Engineer: The target is an HTH HARE-type domain-containing protein from Rubrobacteraceae, possibly a single domain of it: MDFKTAARLVLEEVGHPLHYGDITEIALESGYLKSAGRTPHNTMRARLSVDVRDNEESPFRQTAPGVYGLKEGGP

The starting antibody Fv, numbered sequentially along each chain, is: VH: EVQLVQSGAEVKKPGASVKVSCKASGYTVKFFSIHWVRQAPGQGLEWIGGISPFIGKPIYRRKFQGRVTMTADTSTSTVYMELSSLRSEDTAVYYCARSFGWSLDYWGQGTLVTVSS VL: DVQVTQSPSSLSASVGDRVTITCRSSQSIDDDDEFYSISWYLHKPGKAPQLLIYEETYRASGVPDRFSGSGSGTDFTLTISSLQPEDFATYYCMQSGDDPDTFGQGTKVEIK

A model of the two together, with the target as the first chain:
């Protein structure tokens, strides 16, 4: 699955904001991502930061540098 | 709130083993690596290794490979570190700590292990 | 293994002083082939270490803004802009990433 879908699933399951590095590791360990690239953690950071910045309907929020959670109403 | 509560102080003879526990609460334990760090008297912090409770796969500093075993019990939210073939230079305070990206954000209170003849 | 060297090993300072501690890694964190991160910790006798700075420059939750981190490549700095009584402690940098975590030797900040 893509990075944003994997991140949403991880954040739904964990129930609180996470550092993008931790989101990536949990997604890899859970089998949501296959690590085909050299920099999956940097890719995750980029996908989440761009979505929060540019997508008015983003399900994500940034709570601290590098730390992402779901918007109000989710775990 | 996130808490890591470690088992109590231990006194051991050279050649023995010690097993220190780290009970986690306040977060979903299986998703976060737990790392072990020690400080011998008059020395700095020394990383020993870490374990992902989800996979149960540890990674150890080469210096400790063969003497250290880390395990996790997700049903009790507890991680363990066992150090064998103890020597006097293993006398230290042992800490567990939770991963936060590439950093360690929450730490246990420490467990003093004294190895003496 | 990566070597991480702090300087100075110790220093004496007064409340209100600006304190600078450096951390040098044997490997660059800007290397395209590998990823590394620098974090900074405060440690007082009888207490657990406390995370101050993650990813070179970001303050951890609850850390006062007098603490700042900077640097790139192999050279990193923790700065305390105005030392407070509670800041007398030992400070550690740690390199982490693709290689196992490695602490610097520590820098003890003592009352002058």
């Amino acid at each position: 699955m893509d990075f944003k879908t994997a991140a949403r699933l991880v954040l739904e399951e964990v129930g609180h904001p996470l550092h993008y590095g931790d989101i990536t590791e949990i997604a890899l360990e859970s089998g949501y991502l296959k690590s085909a690239g050299r920099t999956p953690h940097n890719t995750m950071r980029a996908r989440l930061s761009v979505d929060v910045r540019d997508n008015e309907e983003s399900p994500f929020r940034q709570t601290a540098p590098g730390v992402y959670g779901l918007k109000e109403g989710g775990p | 709130e996130v808490q890591l509560v470690q088992s109590g102080a231990e006194v051991k003879k050279p050649g023995a083993s010690v097993k220190v526990s780290c009970k986690a609460s306040g977060y979903t334990v299986k998703f976060f690596s737990i790392h072990w760090v020690r400080q011998a008297p008059g020395q700095g912090l020394e990383w020993i290794g870490g374990i992902s409770p989800f996979i149960g796969k540890p990674i150890y500093r080469r210096k400790f490979q063969g003497r250290v075993t880390m395990t996790a019990d997700t049903s009790t939210s507890t991680v363990y570190m066992e150090l064998s073939s103890l020597r006097s230079e293993d006398t230290a305070v042992y800490y567990c700590a939770r991963s936060f990206g590439w950093s360690l954000d929450y730490w246990g209170q420490g467990t003093l292990v004294t190895v003496s003849s | 293994d990566v070597q991480v060297t702090q300087s100075p090993s110790s220093l004496s300072a007064s409340v209100g002083d600006r304190v600078t501690i450096t951390c040098r890694s044997s490997q660059s964190i800007d290397d395209d082939d590998e990823f590394y991160s620098i974090s900074w910790y405060l440690h007082k006798p009888g207490k657990a270490p406390q995370l101050l700075i993650y990813e070179e420059t970001y303050r951890a939750s609850g850390v006062p803004d007098r603490f700042s981190g900077s640097g790139s490549g192999t050279d990193f700095t923790l700065t305390i802009s105005s030392l407070q009584p509670e800041d007398f402690a030992t400070y550690y940098c740690m390199q982490s990433g693709d290689d196992p975590d490695t602490f610097g030797q520590g820098t003890k900040v003592e009352i002058k």

Where does it sit?

Analyst: All structures and binding outcomes here are computer predictions, not measurements. VH covers a helical face bearing target Val14, Asp22, Ile26 and Glu29. VL reaches target His19, Tyr20 and the loops around Arg38 and Pro65.

Engineer: What happens with VH phenylalanine 31 to leucine and VL aspartate 33 to leucine?

Analyst: Predicted affinity falls. In CDR-H1, Leu31 keeps the ring's contacts with target Val14 and Ile26 but misses Glu13. In CDR-L1, Leu33 loses a salt bridge and backbone hydrogen bond to target Arg38. New packing by VL Glu34 apparently fails to compensate.

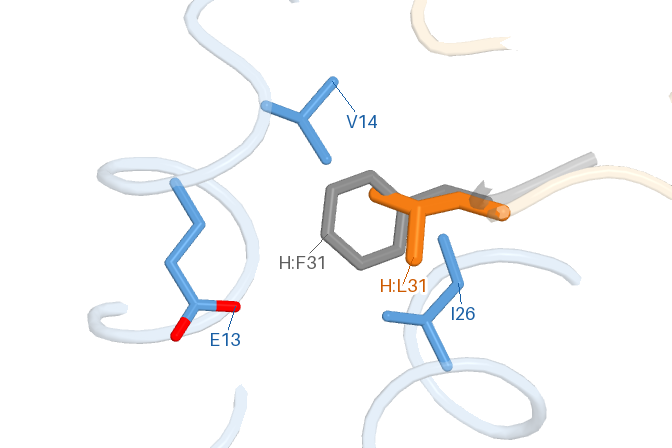
VH phenylalanine 31 to leucine, old side chain gray and new orange, with target Glu13, Val14 and Ile26 in blue. Throughout, dashed lines are the polar contacts of just the one model drawn; only those that persist from model to model count as bonds in the text.

Engineer: And VH phenylalanine 31 to valine with VL tyrosine 58 to isoleucine?

Analyst: This mutant badly underperforms in silico and cannot be placed reliably. Branched side chains replace VH Phe31 on the target helices and CDR-L2 Tyr58 on target Pro65, and either change could be responsible.

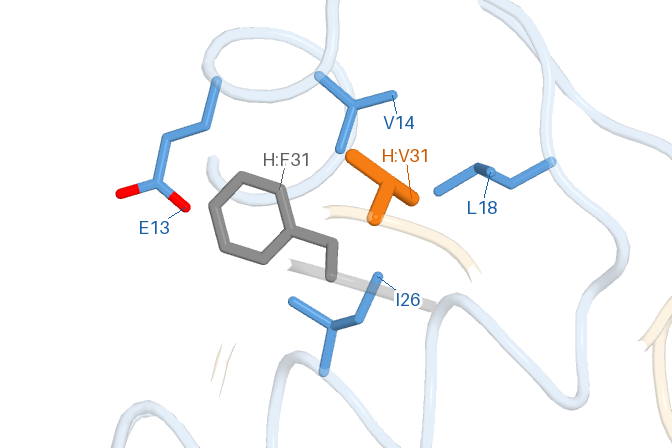
VH phenylalanine 31 to valine, with target Glu13, Val14, Leu18 and Ile26.

Engineer: What about VH phenylalanine 31 to glycine with VL tyrosine 58 to methionine?

Analyst: Predicted affinity falls sharply, again without a dependable binding mode. Glycine leaves no side chain to cover target Val14 and Ile26, a plausible cost, though the VL mutation may contribute.

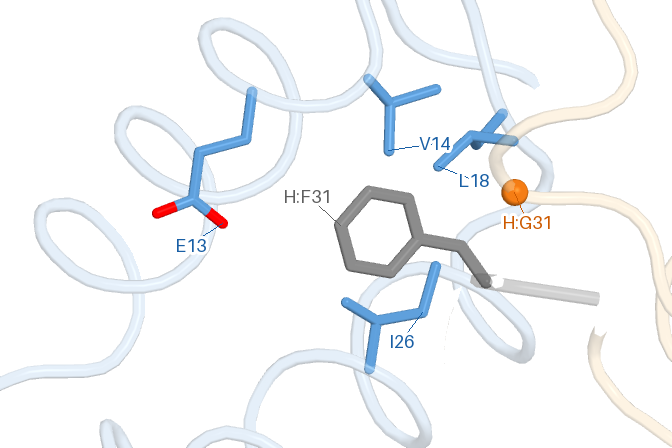
VH phenylalanine 31 to glycine, with target Val14, Leu18 and Ile26.

Engineer: How do VH phenylalanine 31 to leucine and VH phenylalanine 54 to leucine fare?

Analyst: The predicted effect is negative. VH Leu31 retains only target Ile26, while Leu54 in CDR-H2 keeps target Glu29 but loses Ser30. Thinner packing is the likely cause, with neither mutation isolated.

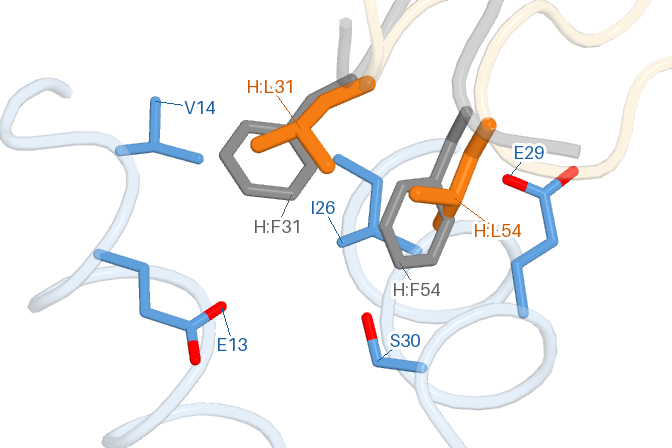
VH phenylalanines 31 and 54 to leucine, with target Val14, Ile26, Glu29 and Ser30.

Engineer: And VH serine 52 to phenylalanine with VH isoleucine 55 to serine?

Analyst: Predicted affinity rises, making this the running best. In CDR-H2, Phe52 trades a hydrogen bond to target Glu29 for packing against it, while Ser55 largely gives up isoleucine's contact there. A ring can cover glutamate's methylene groups, and the smaller neighbour may make room.

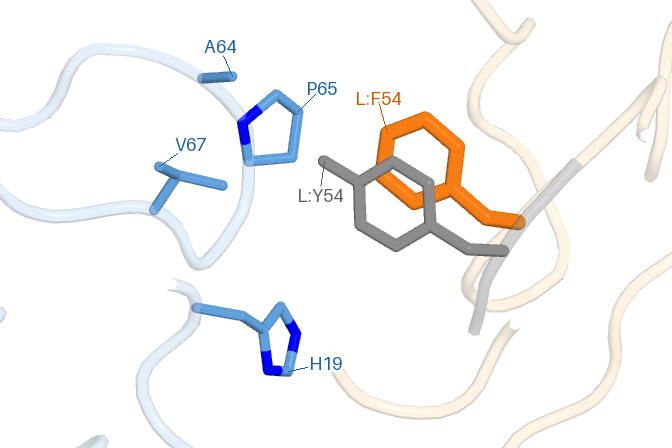
VL tyrosine 54 to phenylalanine, with target His19 and Pro65.

Engineer: Before that CDR-H2 pair comes VL aspartate 33 to asparagine with VL tyrosine 54 to phenylalanine. How does it compare with the starting design?

Analyst: Predicted affinity falls steeply. Neutral VL Asn33 loses the salt bridge and backbone hydrogen bond to target Arg38. Framework Phe54, lacking tyrosine's hydroxyl, loses the bond to target Pro65's backbone and the packing on His19. VL Glu55 also loses its bond to target Tyr20. These polar losses probably add up, and only VH Phe52 and Ser55 carry forward.

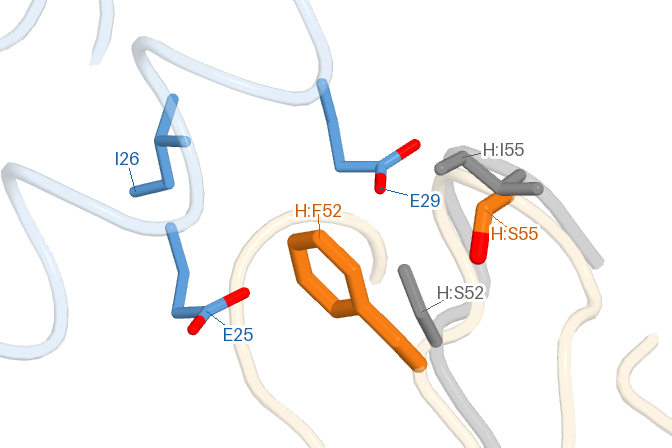
VH serine 52 to phenylalanine and isoleucine 55 to serine, with target Glu25, Ile26 and Glu29.

Engineer: What comes of VH threonine 28 to isoleucine and VL tyrosine 58 to methionine?

Analyst: The predicted effect is strongly negative. CDR-H1 position 28 still only grazes target Val14, and VL Met58 still rests on target Pro65. VH Phe54 loses target Ser30, but the contacts hardly explain so large a drop.

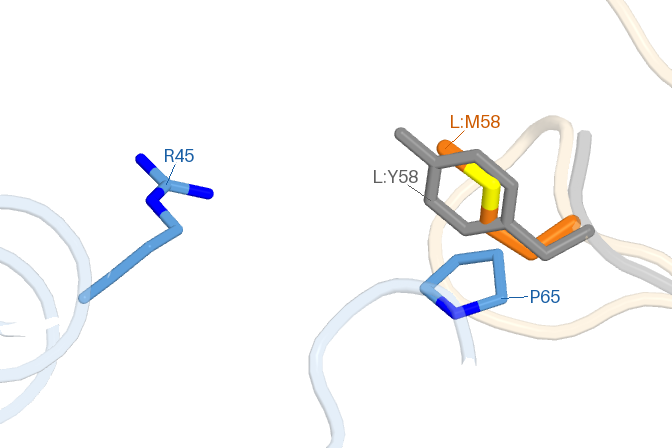
VL tyrosine 58 to methionine, with target Arg45 and Pro65.

Engineer: And VL phenylalanine 35 to tryptophan with VL glutamate 55 to glutamine?

Analyst: It underperforms in silico by a wide margin. CDR-L1 Trp35 leans on target His41, where phenylalanine only brushed Tyr20 and Asn42. CDR-L2 Gln55 keeps hydrogen bonds to target His19 and Tyr20 but loses the Tyr20 packing, and VL Tyr54 stops packing against target Pro65. Added bulk or lost charge could be responsible.

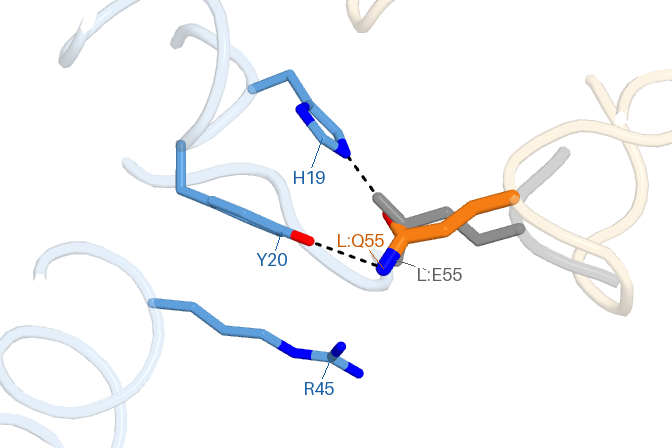
VL glutamate 55 to glutamine, with target His19, Tyr20 and Arg45.

Engineer: What about VH phenylalanine 52 to tyrosine and VH glycine 101 to isoleucine?

Analyst: Predicted affinity falls sharply, and the placement becomes uncertain. CDR-H3 Gly101 bonds through its backbone to target Asp22, an approach that a branched side chain might obstruct. The added hydroxyl near target Glu29 could also matter.

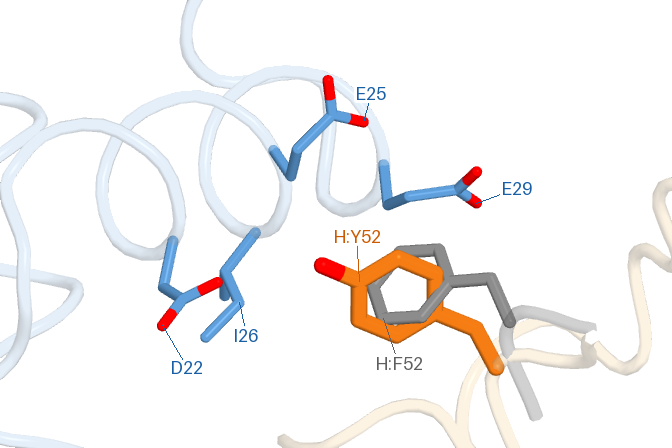
VH phenylalanine 52 to tyrosine, with target Glu25, Ile26 and Glu29.

Engineer: And VH phenylalanine 54 to leucine, VL aspartate 31 to leucine and VL glycine 97 to alanine?

Analyst: This mutant outperforms in silico and becomes the running best. VH Leu54 keeps target Glu29 and exchanges Ser30 for Ile26. VH Phe52, VH Ser55 and VL Glu34 gain packing on target Glu25, Glu29 and Thr39 respectively, although VL Glu55 loses target Tyr20. The mutated CDR-L1 and CDR-L3 positions make no lasting target contact before or after, so any contribution from them is probably indirect.

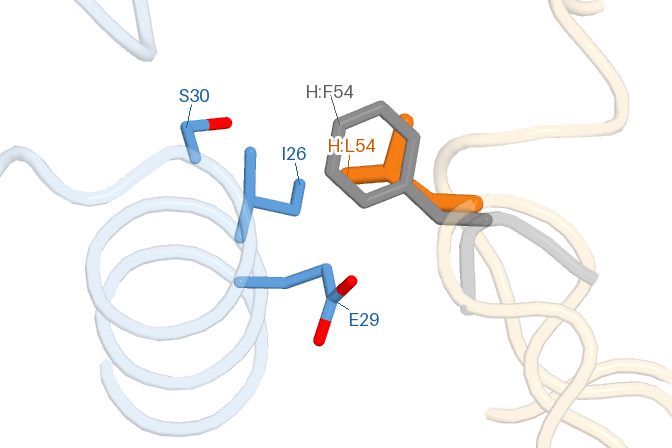
VH phenylalanine 54 to leucine, with target Ile26, Glu29 and Ser30.

Engineer: How about VH tryptophan 102 to phenylalanine with VL glutamate 34 to aspartate?

Analyst: The predicted effect is positive, and both join the running best. CDR-H3 Phe102 keeps target Gly21 and His41 and adds His19 and Tyr20. CDR-L1 Asp34 preserves the hydrogen bonds to target His41 and Asn42, while packing on Pro40 instead of Asn42. Hydrogen bonds also form from VH Ser55, VH Ser99 and VL Glu55 to target Glu29, Asp22 and Tyr20 respectively. The smaller pair may allow closer seating.

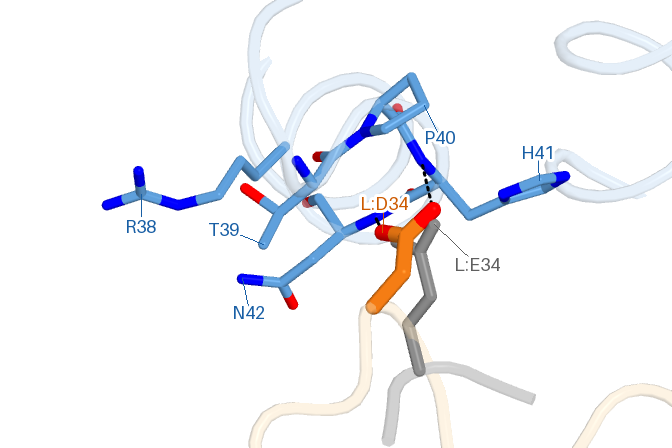
VL glutamate 34 to aspartate, with target Thr39, Pro40, His41 and Asn42.

Engineer: What of VH serine 99 to aspartate and VH glycine 101 to lysine?

Analyst: Predicted affinity falls heavily, with no trustworthy arrangement of the complex. Both original CDR-H3 residues hydrogen-bond to target Asp22. Aspartate could repel that carboxylate, and lysine could crowd it despite the complementary charge.

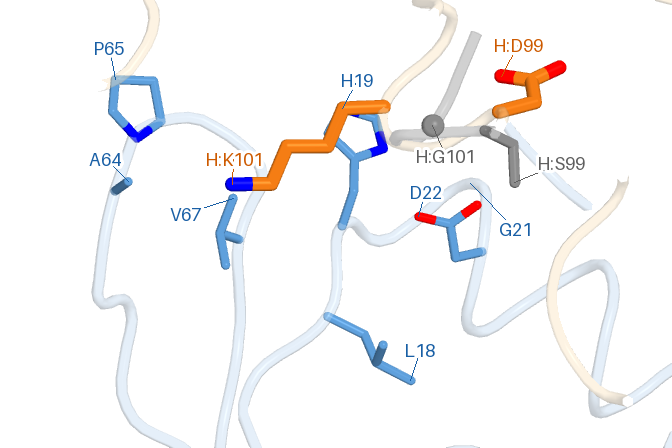
VH serine 99 to aspartate and glycine 101 to lysine, overlaid on the earlier design's pose, with target His19, Gly21 and Asp22.

Engineer: And VL isoleucine 29 to leucine with VL tyrosine 58 to asparagine?

Analyst: Predicted affinity is essentially unchanged, so the running best stands. CDR-L1 position 29 has no stable target contact either way, and VL Asn58 meets target Pro65 as tyrosine does. A ring seems dispensable there in this setting.

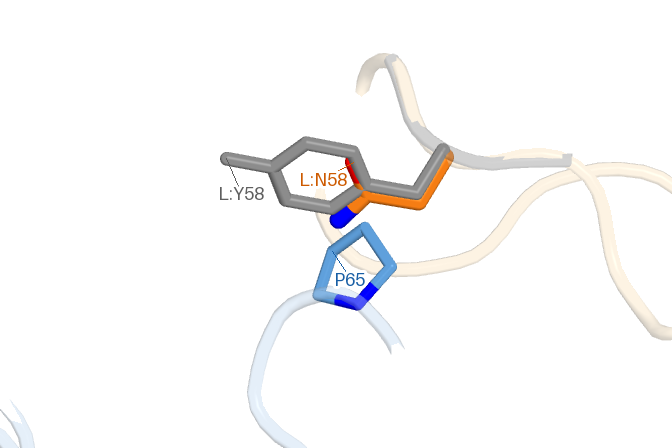
VL tyrosine 58 to asparagine, with target Pro65.

Engineer: What about VH phenylalanine 102 to tryptophan, VL phenylalanine 35 to serine and VL glutamate 55 to glutamine?

Analyst: The mutant underperforms in silico. VH Trp102 touches the same residues as phenylalanine, but VL Ser35 nearly loses target His41, and VL Gln55 keeps its hydrogen bonds without packing on target Tyr20. VH Ser55 and Ser99 lose their bonds too, so the cost may be shared.

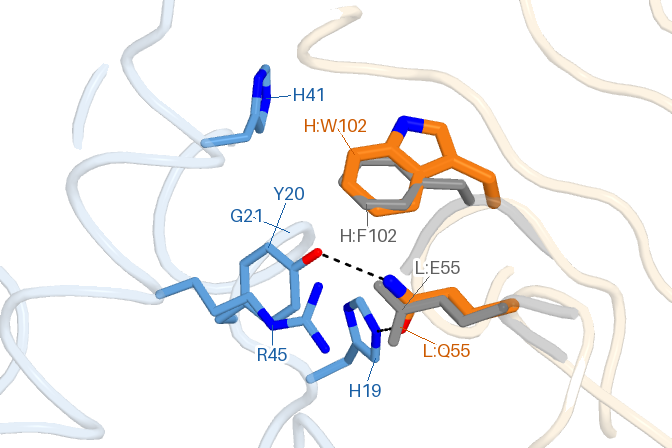
VH phenylalanine 102 to tryptophan and VL glutamate 55 to glutamine, with target His19, Tyr20 and His41.

Engineer: And VH serine 55 to arginine, VH phenylalanine 102 to tryptophan and VL tyrosine 54 to arginine?

Analyst: The predicted effect is negative. VH Arg55 replaces a hydrogen bond to target Glu29 with packing, forming no salt bridge. VL Arg54 keeps the bond to target Pro65's backbone but loses the ring's packing on His19 and Pro65. VH Trp102 holds its contacts, yet VH Ser99 again loses its bond to target Asp22, and VL Glu55 loses target Tyr20. The extra bulk may disturb the fit.

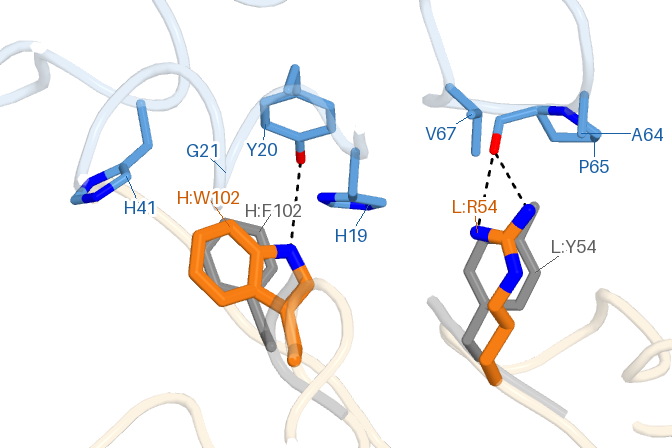
VH phenylalanine 102 to tryptophan and VL tyrosine 54 to arginine, with target His19, Tyr20, His41 and Pro65.

Engineer: Which design is best overall?

Analyst: It combines VH Phe52, Leu54, Ser55 and Phe102 with VL Leu31, Asp34 and Ala97. It far outperforms the start in silico, with a confidently predicted interface: VH: EVQLVQSGAEVKKPGASVKVSCKASGYTVKFFSIHWVRQAPGQGLEWIGGIFPLSGKPIYRRKFQGRVTMTADTSTSTVYMELSSLRSEDTAVYYCARSFGFSLDYWGQGTLVTVSS VL: DVQVTQSPSSLSASVGDRVTITCRSSQSIDLDDDFYSISWYLHKPGKAPQLLIYEETYRASGVPDRFSGSGSGTDFTLTISSLQPEDFATYYCMQSADDPDTFGQGTKVEIK

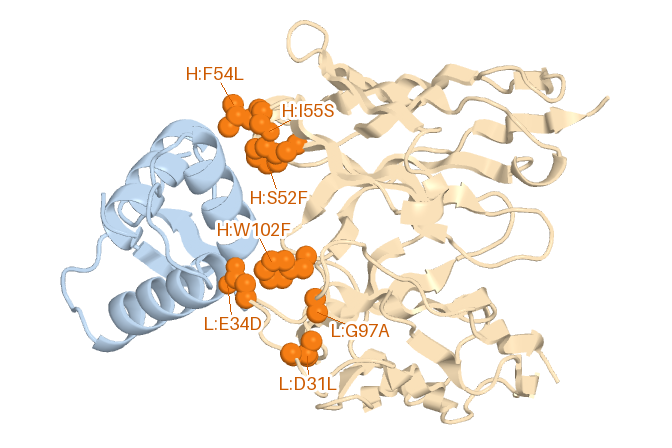
The final complex, target pale blue and binder pale orange, with side chains that differ from the start as orange spheres.

Engineer: What does this target want from a binder?

Analyst: The predictions favor aromatic packing: VH Phe31 on target Val14 and Ile26, VH Phe32 on Leu18, VH Phe52 along Glu25 to Glu29, and VH Phe100 and Phe102 around His19. They favor small hydrogen-bonding partners for the target's acids, with VH Ser55 at Glu29 and VH Ser99 and Gly101 at Asp22. In VL, they favor Asp34 against the target's His41 loop, Glu55 at target His19 and Tyr20, and Tyr54 offering both ring and hydroxyl to target Pro65.

Because the mutations come in groups, each preference is an inference. The predictions argue against shrinking VH Phe31, enlarging VH Gly101, returning to tryptophan at VH 102, replacing VL Tyr54 or neutralizing VL Glu55.